The target is a phage protein.

Target sequence: MFRIIFPNTWYVDHHGTPCRILRSTHNKVHYIRKGRTCIASMFRFNHDFEPVNKADADRIAEEIETAEHIKKLRAIRRK

Starting antibody Fv, with heavy (HC) and light (LC) chains each numbered sequentially: VH: QVQLQQPGAEVVKPGASVRLSCKASGYIFTNSIINWVKQRPGQGLEWIGNINIRNGKTNHNEKFKSKATLTADTSSSTAYMQLSSLTSDDSAVYYCARSGQRSGKFVYWGQGTTLTVSS VL: DVQMTQSPASLSVSVGETVTITCRASENINKMVAWYQQKQGKSPQLLVYAASLLEAGVPSRFSGSGSGTQYSLKINSLQSEDFGSYYCQHYDSNLSTFGSGTKLEIK

Every structure and binding effect described here is predicted by computation rather than measured.

## Mutant 1

The HC p.Asn31Leu variant is predicted to leave the antibody better able to bind the target. In CDR-H1, asparagine only grazes target Glu50, Pro51 and Val52, and leucine adds a faint contact with target Val12. A nonpolar side chain may suit this partly hydrophobic patch, though the contacts explain little. This becomes the parent sequence.

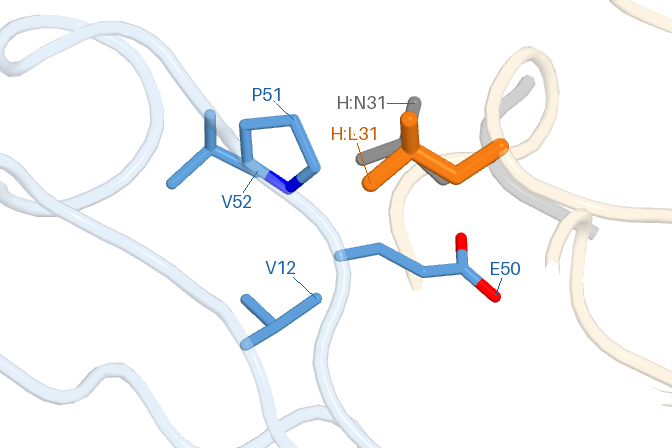
HC p.Asn31Leu (old side chain gray, new orange) beside target Val12, Glu50, Pro51 and Val52 (blue). Each close-up shows one of several predicted models, with close polar atoms joined by dashes; the description keeps to bonds found in a majority of the models.

## Mutant 2

If LC p.Tyr49Arg is made, binding is expected to worsen. This framework tyrosine lies against target His14, His47 and Asp48 and hydrogen-bonds to Asp48. Arginine forms a salt bridge with Asp48, but loses His47 and brings positive charge near target Arg44. HC Ser103 also lets go of His47. The salt bridge apparently does not repay these costs, and tyrosine stays.

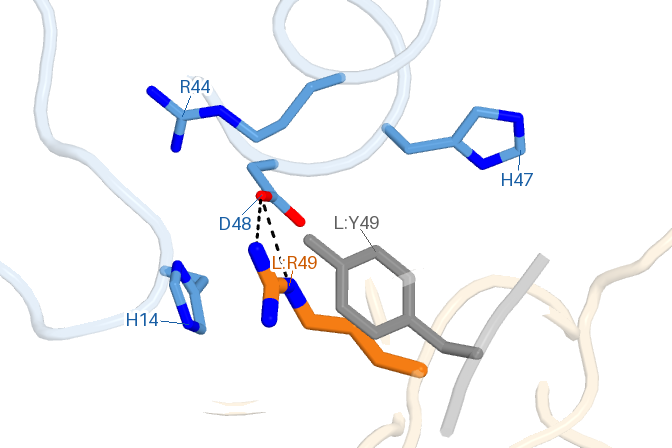
LC p.Tyr49Arg with target His14, Arg44, His47 and Asp48.

## Mutant 3

The antibody bearing HC p.Arg102Gln with LC p.Glu55Leu is predicted to stick less well than the parent sequence. In CDR-H3, Gln102 trades arginine's glancing contacts for a backbone hydrogen bond to target Glu50. In CDR-L2, Leu55 touches target His15 but cannot make glutamate's hydrogen bonds to target His14 and His15. That loss is a plausible cause, though not isolated. Neither mutation is kept.

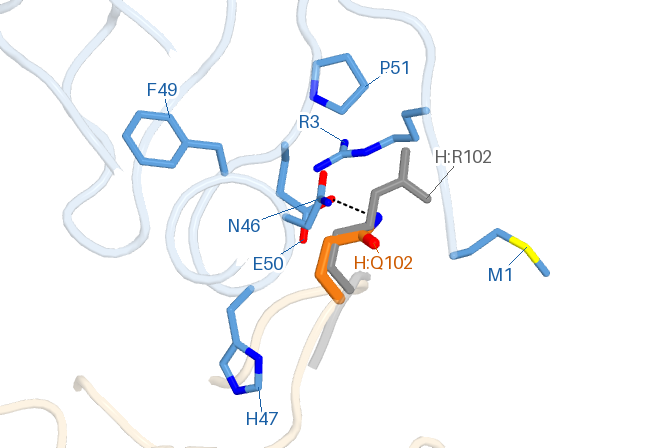
HC p.Arg102Gln near target His47, Phe49, Glu50 and Pro51.

## Mutant 4

The HC p.Gly100Gln/p.Ser103His variant binds better, according to the prediction. Both positions lie in CDR-H3. Where glycine hardly reaches the target, Gln100 rests against target His14 and Glu50 and hydrogen-bonds to the Asp48 backbone. His103 replaces serine's bond to the target His47 backbone with one to the Phe49 backbone, and covers Asp48 as well as His47.

Larger polar side chains seem to fill space while satisfying exposed backbone, even though HC Lys105 loses its salt bridge to target Asp48. The pair enters the parent sequence and shares the credit.

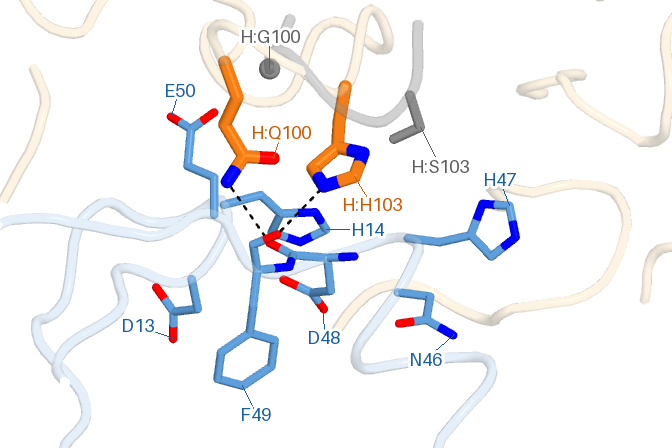
HC p.Gly100Gln/p.Ser103His with target His14, His47, Asp48, Phe49 and Glu50.

## Mutant 5

When HC p.Ile28Val/p.Arg98Pro/p.Tyr108Phe is applied, predicted binding weakens. The shorter Val28 still meets target Arg59 and Ile60 but loses Asp56. Pro98 gives up a light touch on target His14, while Phe108 preserves contact with target His15. Proline may disturb the base of CDR-H3, since HC Arg102 and His103 also lose contacts. All three are discarded.

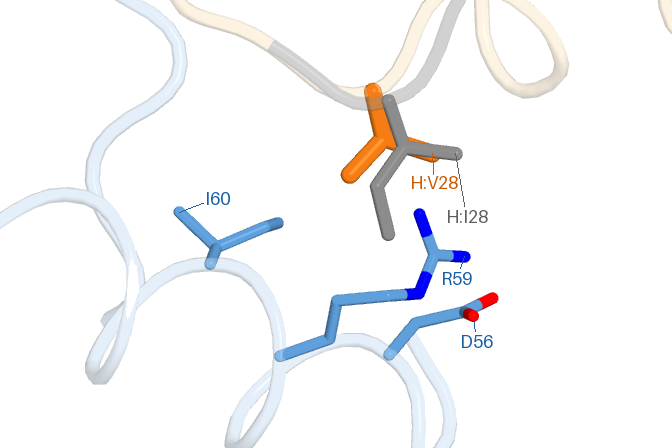
HC p.Ile28Val beside target Asp56, Arg59 and Ile60.

## Mutant 6

HC p.Arg102Lys with LC p.Tyr49Arg is predicted to leave the antibody about as able to bind as before. Lys102 keeps the backbone bond to target Glu50, sheds its packing against Glu50 and Pro51, and avoids the like charge of target Arg3. Arg49 again pairs with target Asp48 near Arg44, now also hydrogen-bonding to His14. Its cost in mutant 2 may be offset by lysine or by the remodelled CDR-H3. The parent sequence stands.

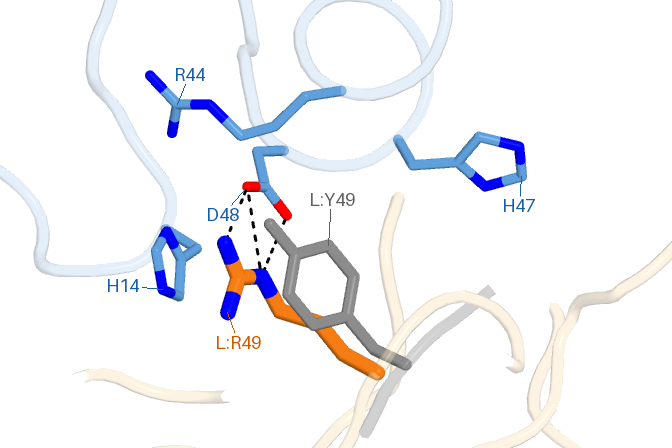
LC p.Tyr49Arg among target His14, Arg44, His47 and Asp48.

## Mutant 7

If LC p.Ser93Asn is made, the antibody is expected to bind about equally well. Neither small polar residue engages the target steadily from this CDR-L3 position, which fits the neutral result. Serine is retained.

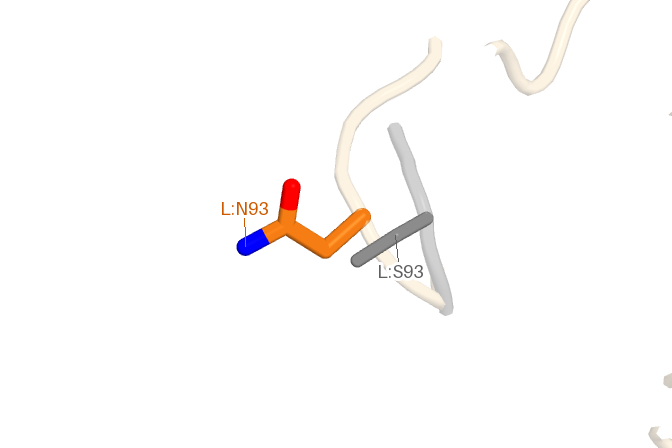
LC p.Ser93Asn, with no target residue close enough to draw.

## Mutant 8

The antibody bearing LC p.Tyr49Glu/p.Leu53Ile is predicted to stick far less well than the parent sequence. No reliable bound arrangement emerges, so the new contacts are unknown. Glutamate would put negative charge beside target Asp48 while removing the aromatic ring. Isoleucine's branching could also alter the fit of CDR-L2 against target Phe43 and Arg44. Both mutations are dropped.

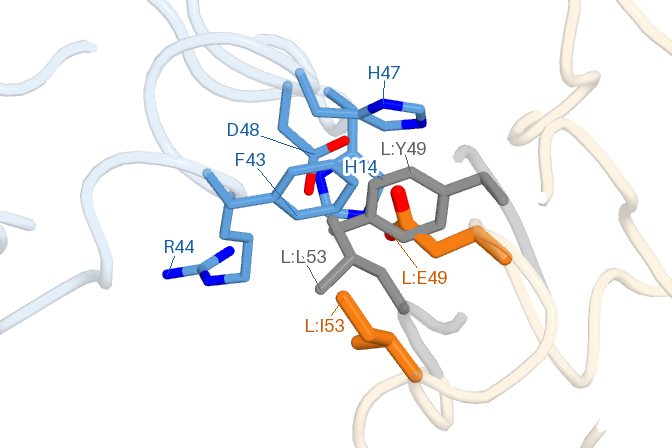
LC p.Tyr49Glu/p.Leu53Ile with target His14, Phe43, Arg44, His47 and Asp48.

## Mutant 9

The LC p.Val33Leu variant binds about equally in the prediction. This CDR-L1 position makes no lasting target contact with either side chain. Elsewhere, HC Tyr27 gains target Ile60, LC Lys31 gains target Phe43 and HC Ile28 loses target Asp56, with no clear net effect. The parent sequence is unchanged.

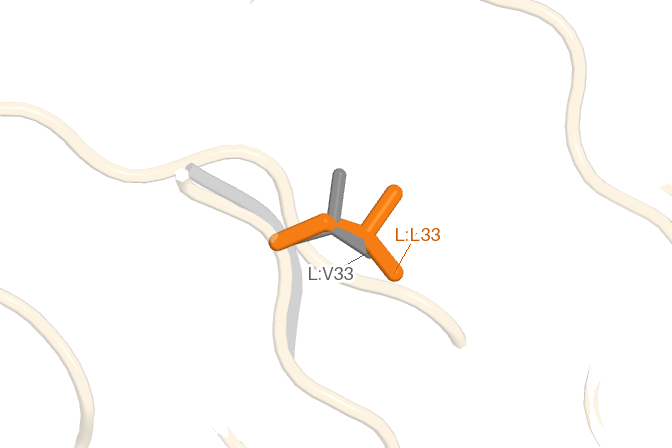
LC p.Val33Leu, with no target residue near enough to show.

## Mutant 10

When HC p.Leu31Asp and LC p.Ala56Thr are applied, computed binding weakens sharply. Asp31 replaces leucine's light contacts with a negative charge near target Asp56, and HC Ile28 loses its hold on that residue. LC position 56 merely brushes target His15 before and after. Repulsion is therefore the likelier explanation, and neither mutation survives.

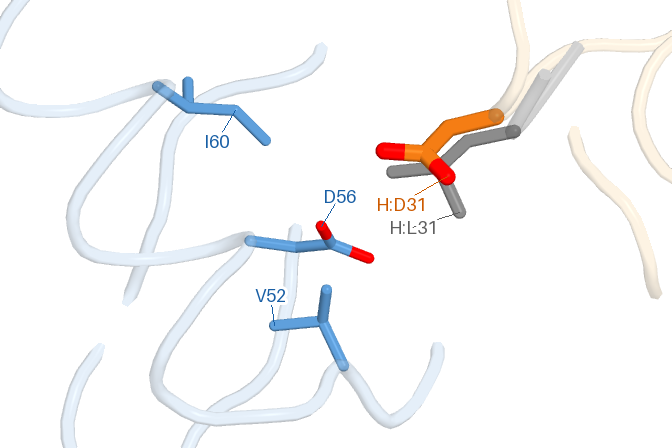
HC p.Leu31Asp near target Val52, Asp56 and Ile60.

## Mutant 11

HC p.Gln100Arg/p.His103Ala with LC p.Leu53Phe is predicted to leave the antibody far less able to bind. The complex cannot be modelled with confidence. Alanine lacks the ring that covers target His47 and Asp48, arginine may not fit glutamine's niche, and phenylalanine adds bulk beside target Phe43. Any of these could contribute, and none is carried forward.

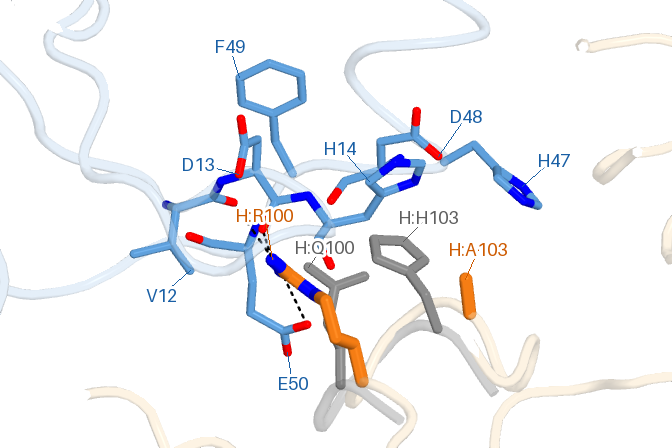
HC p.Gln100Arg/p.His103Ala with target His14, His47, Asp48, Phe49 and Glu50.

## Mutant 12

If HC p.Ile28Lys/p.Gln100His is made, binding is expected to be much worse. Lys28 gains a salt bridge with target Asp56 but sits near the positive Arg59. His100 keeps the bond to the target Asp48 backbone yet loses Glu50, and HC Arg102 detaches from target Glu50 and Pro51. New salt bridges, here and elsewhere, seem unable to compensate. The parent sequence stays.

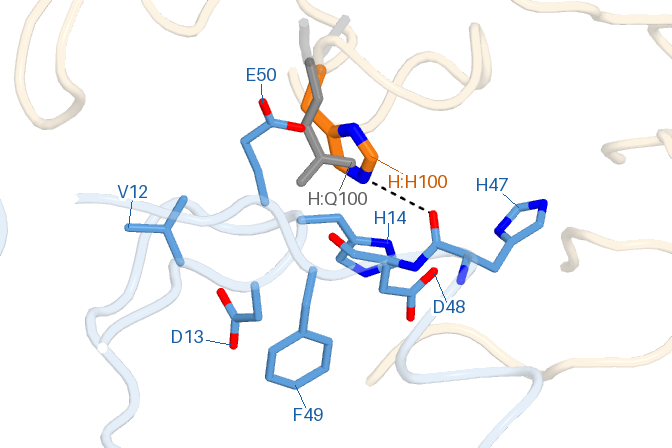
HC p.Gln100His beside target His14, Asp48 and Glu50.

## Mutant 13

The antibody bearing HC p.Leu31Tyr/p.Tyr108Ser is predicted to stick less well than the parent sequence. Tyr31 makes fuller contact than leucine, lying against target Val52 and Asp56 and hydrogen-bonding to the latter. However, Ser108 at the end of CDR-H3 no longer reaches target His15. Losing that aromatic cover may outweigh any gain at position 31. The pair is set aside.

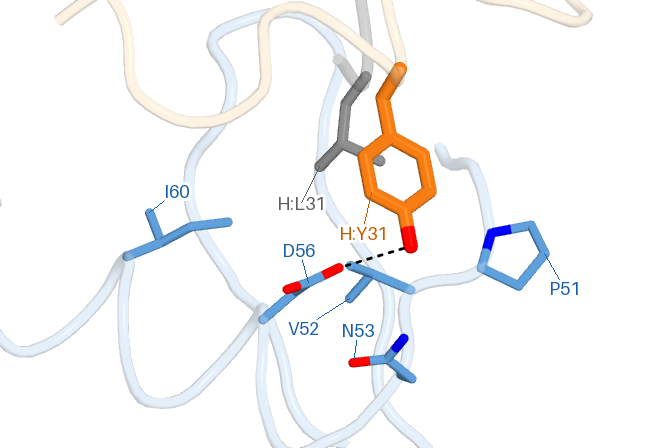
HC p.Leu31Tyr near target Val52, Asp56 and Ile60.

## Mutant 14

The variant combining HC p.Ile28Leu/p.Ile53Leu and LC p.Val33Leu binds better, by prediction. Position 28 moves from the target helix bearing Asp56, Arg59 and Ile60 to target Gly16. HC Tyr27 takes its place, hydrogen-bonding to Asp56 and lying against Asp56 and Arg59. HC Leu53, in CDR-H2, and LC Leu33 have no steady target contact, like the residues they replace.

The CDR-H1 rearrangement is a plausible source of the gain. LC p.Val33Leu alone is neutral, but the HC mutations are not separated. All three join the parent sequence.

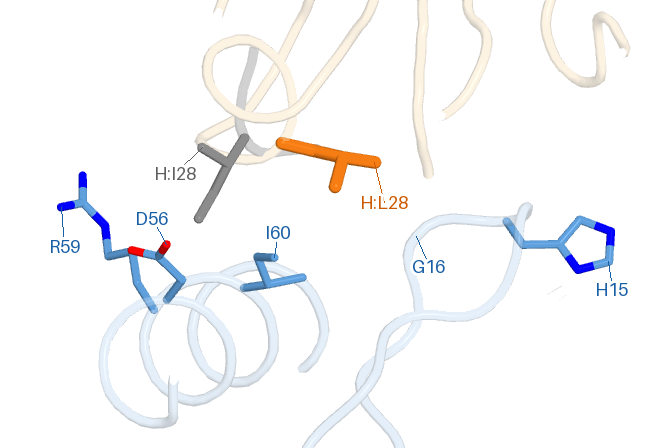
HC p.Ile28Leu with target Gly16, Asp56, Arg59 and Ile60.

## Mutant 15

When HC p.Tyr108Lys and LC p.Tyr49Ala/p.Leu53Phe are applied, predicted binding weakens greatly. Lys108 loses tyrosine's packing and backbone-directed hydrogen bond at target His15. Ala49 abandons target His14 and Asp48, while Phe53 keeps target Phe43 but loses Arg44. Removing both tyrosines probably strips away much of the hold on the target's histidine loop. None of the mutations is kept.

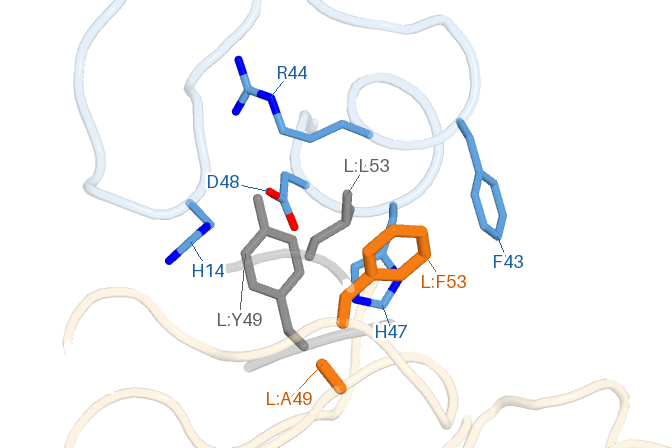
LC p.Tyr49Ala/p.Leu53Phe with target His14, Phe43, Arg44 and Asp48.

## The resulting design

Mutant 14 is the best design overall and is predicted to bind far better than the starting antibody. It carries HC p.Ile28Leu/p.Asn31Leu/p.Gly100Gln/p.Ile53Leu/p.Ser103His and LC p.Val33Leu.

Final sequence: VH: QVQLQQPGAEVVKPGASVRLSCKASGYLFTLSIINWVKQRPGQGLEWIGNINLRNGKTNHNEKFKSKATLTADTSSSTAYMQLSSLTSDDSAVYYCARSQQRHGKFVYWGQGTTLTVSS VL: DVQMTQSPASLSVSVGETVTITCRASENINKMLAWYQQKQGKSPQLLVYAASLLEAGVPSRFSGSGSGTQYSLKINSLQSEDFGSYYCQHYDSNLSTFGSGTKLEIK

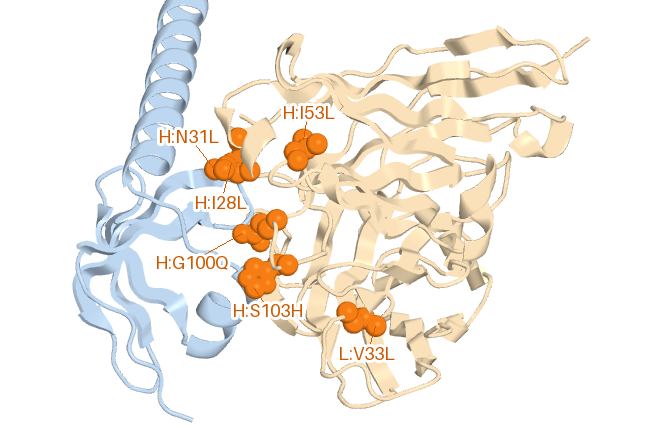
The final complex, with the target pale blue, the antibody pale orange and side chains that differ from the start as orange spheres.

The predictions favor surrounding target His14 and His15 with rings and hydrogen-bonding groups, supplied by LC Tyr49, LC Glu55, HC Lys105 and HC Tyr108. Along target His47 to Glu50, they favor polar side chains large enough to pack and reach the backbone, as HC Gln100 and His103 do, with HC Arg102 bonding to Glu50 through its own backbone.

At the edges, the favored designs place LC Leu53 against target Phe43 and Arg44, and HC Tyr27 along the target's Asp56 helix, flanked by leucines at HC 28 and 31. Although these effects mostly come from combined mutations, the predictions argue against acidic residues near target Asp48 or Asp56, against shrinking the contacting rings, and against trading a well-fitted side chain for a salt bridge beside a like charge.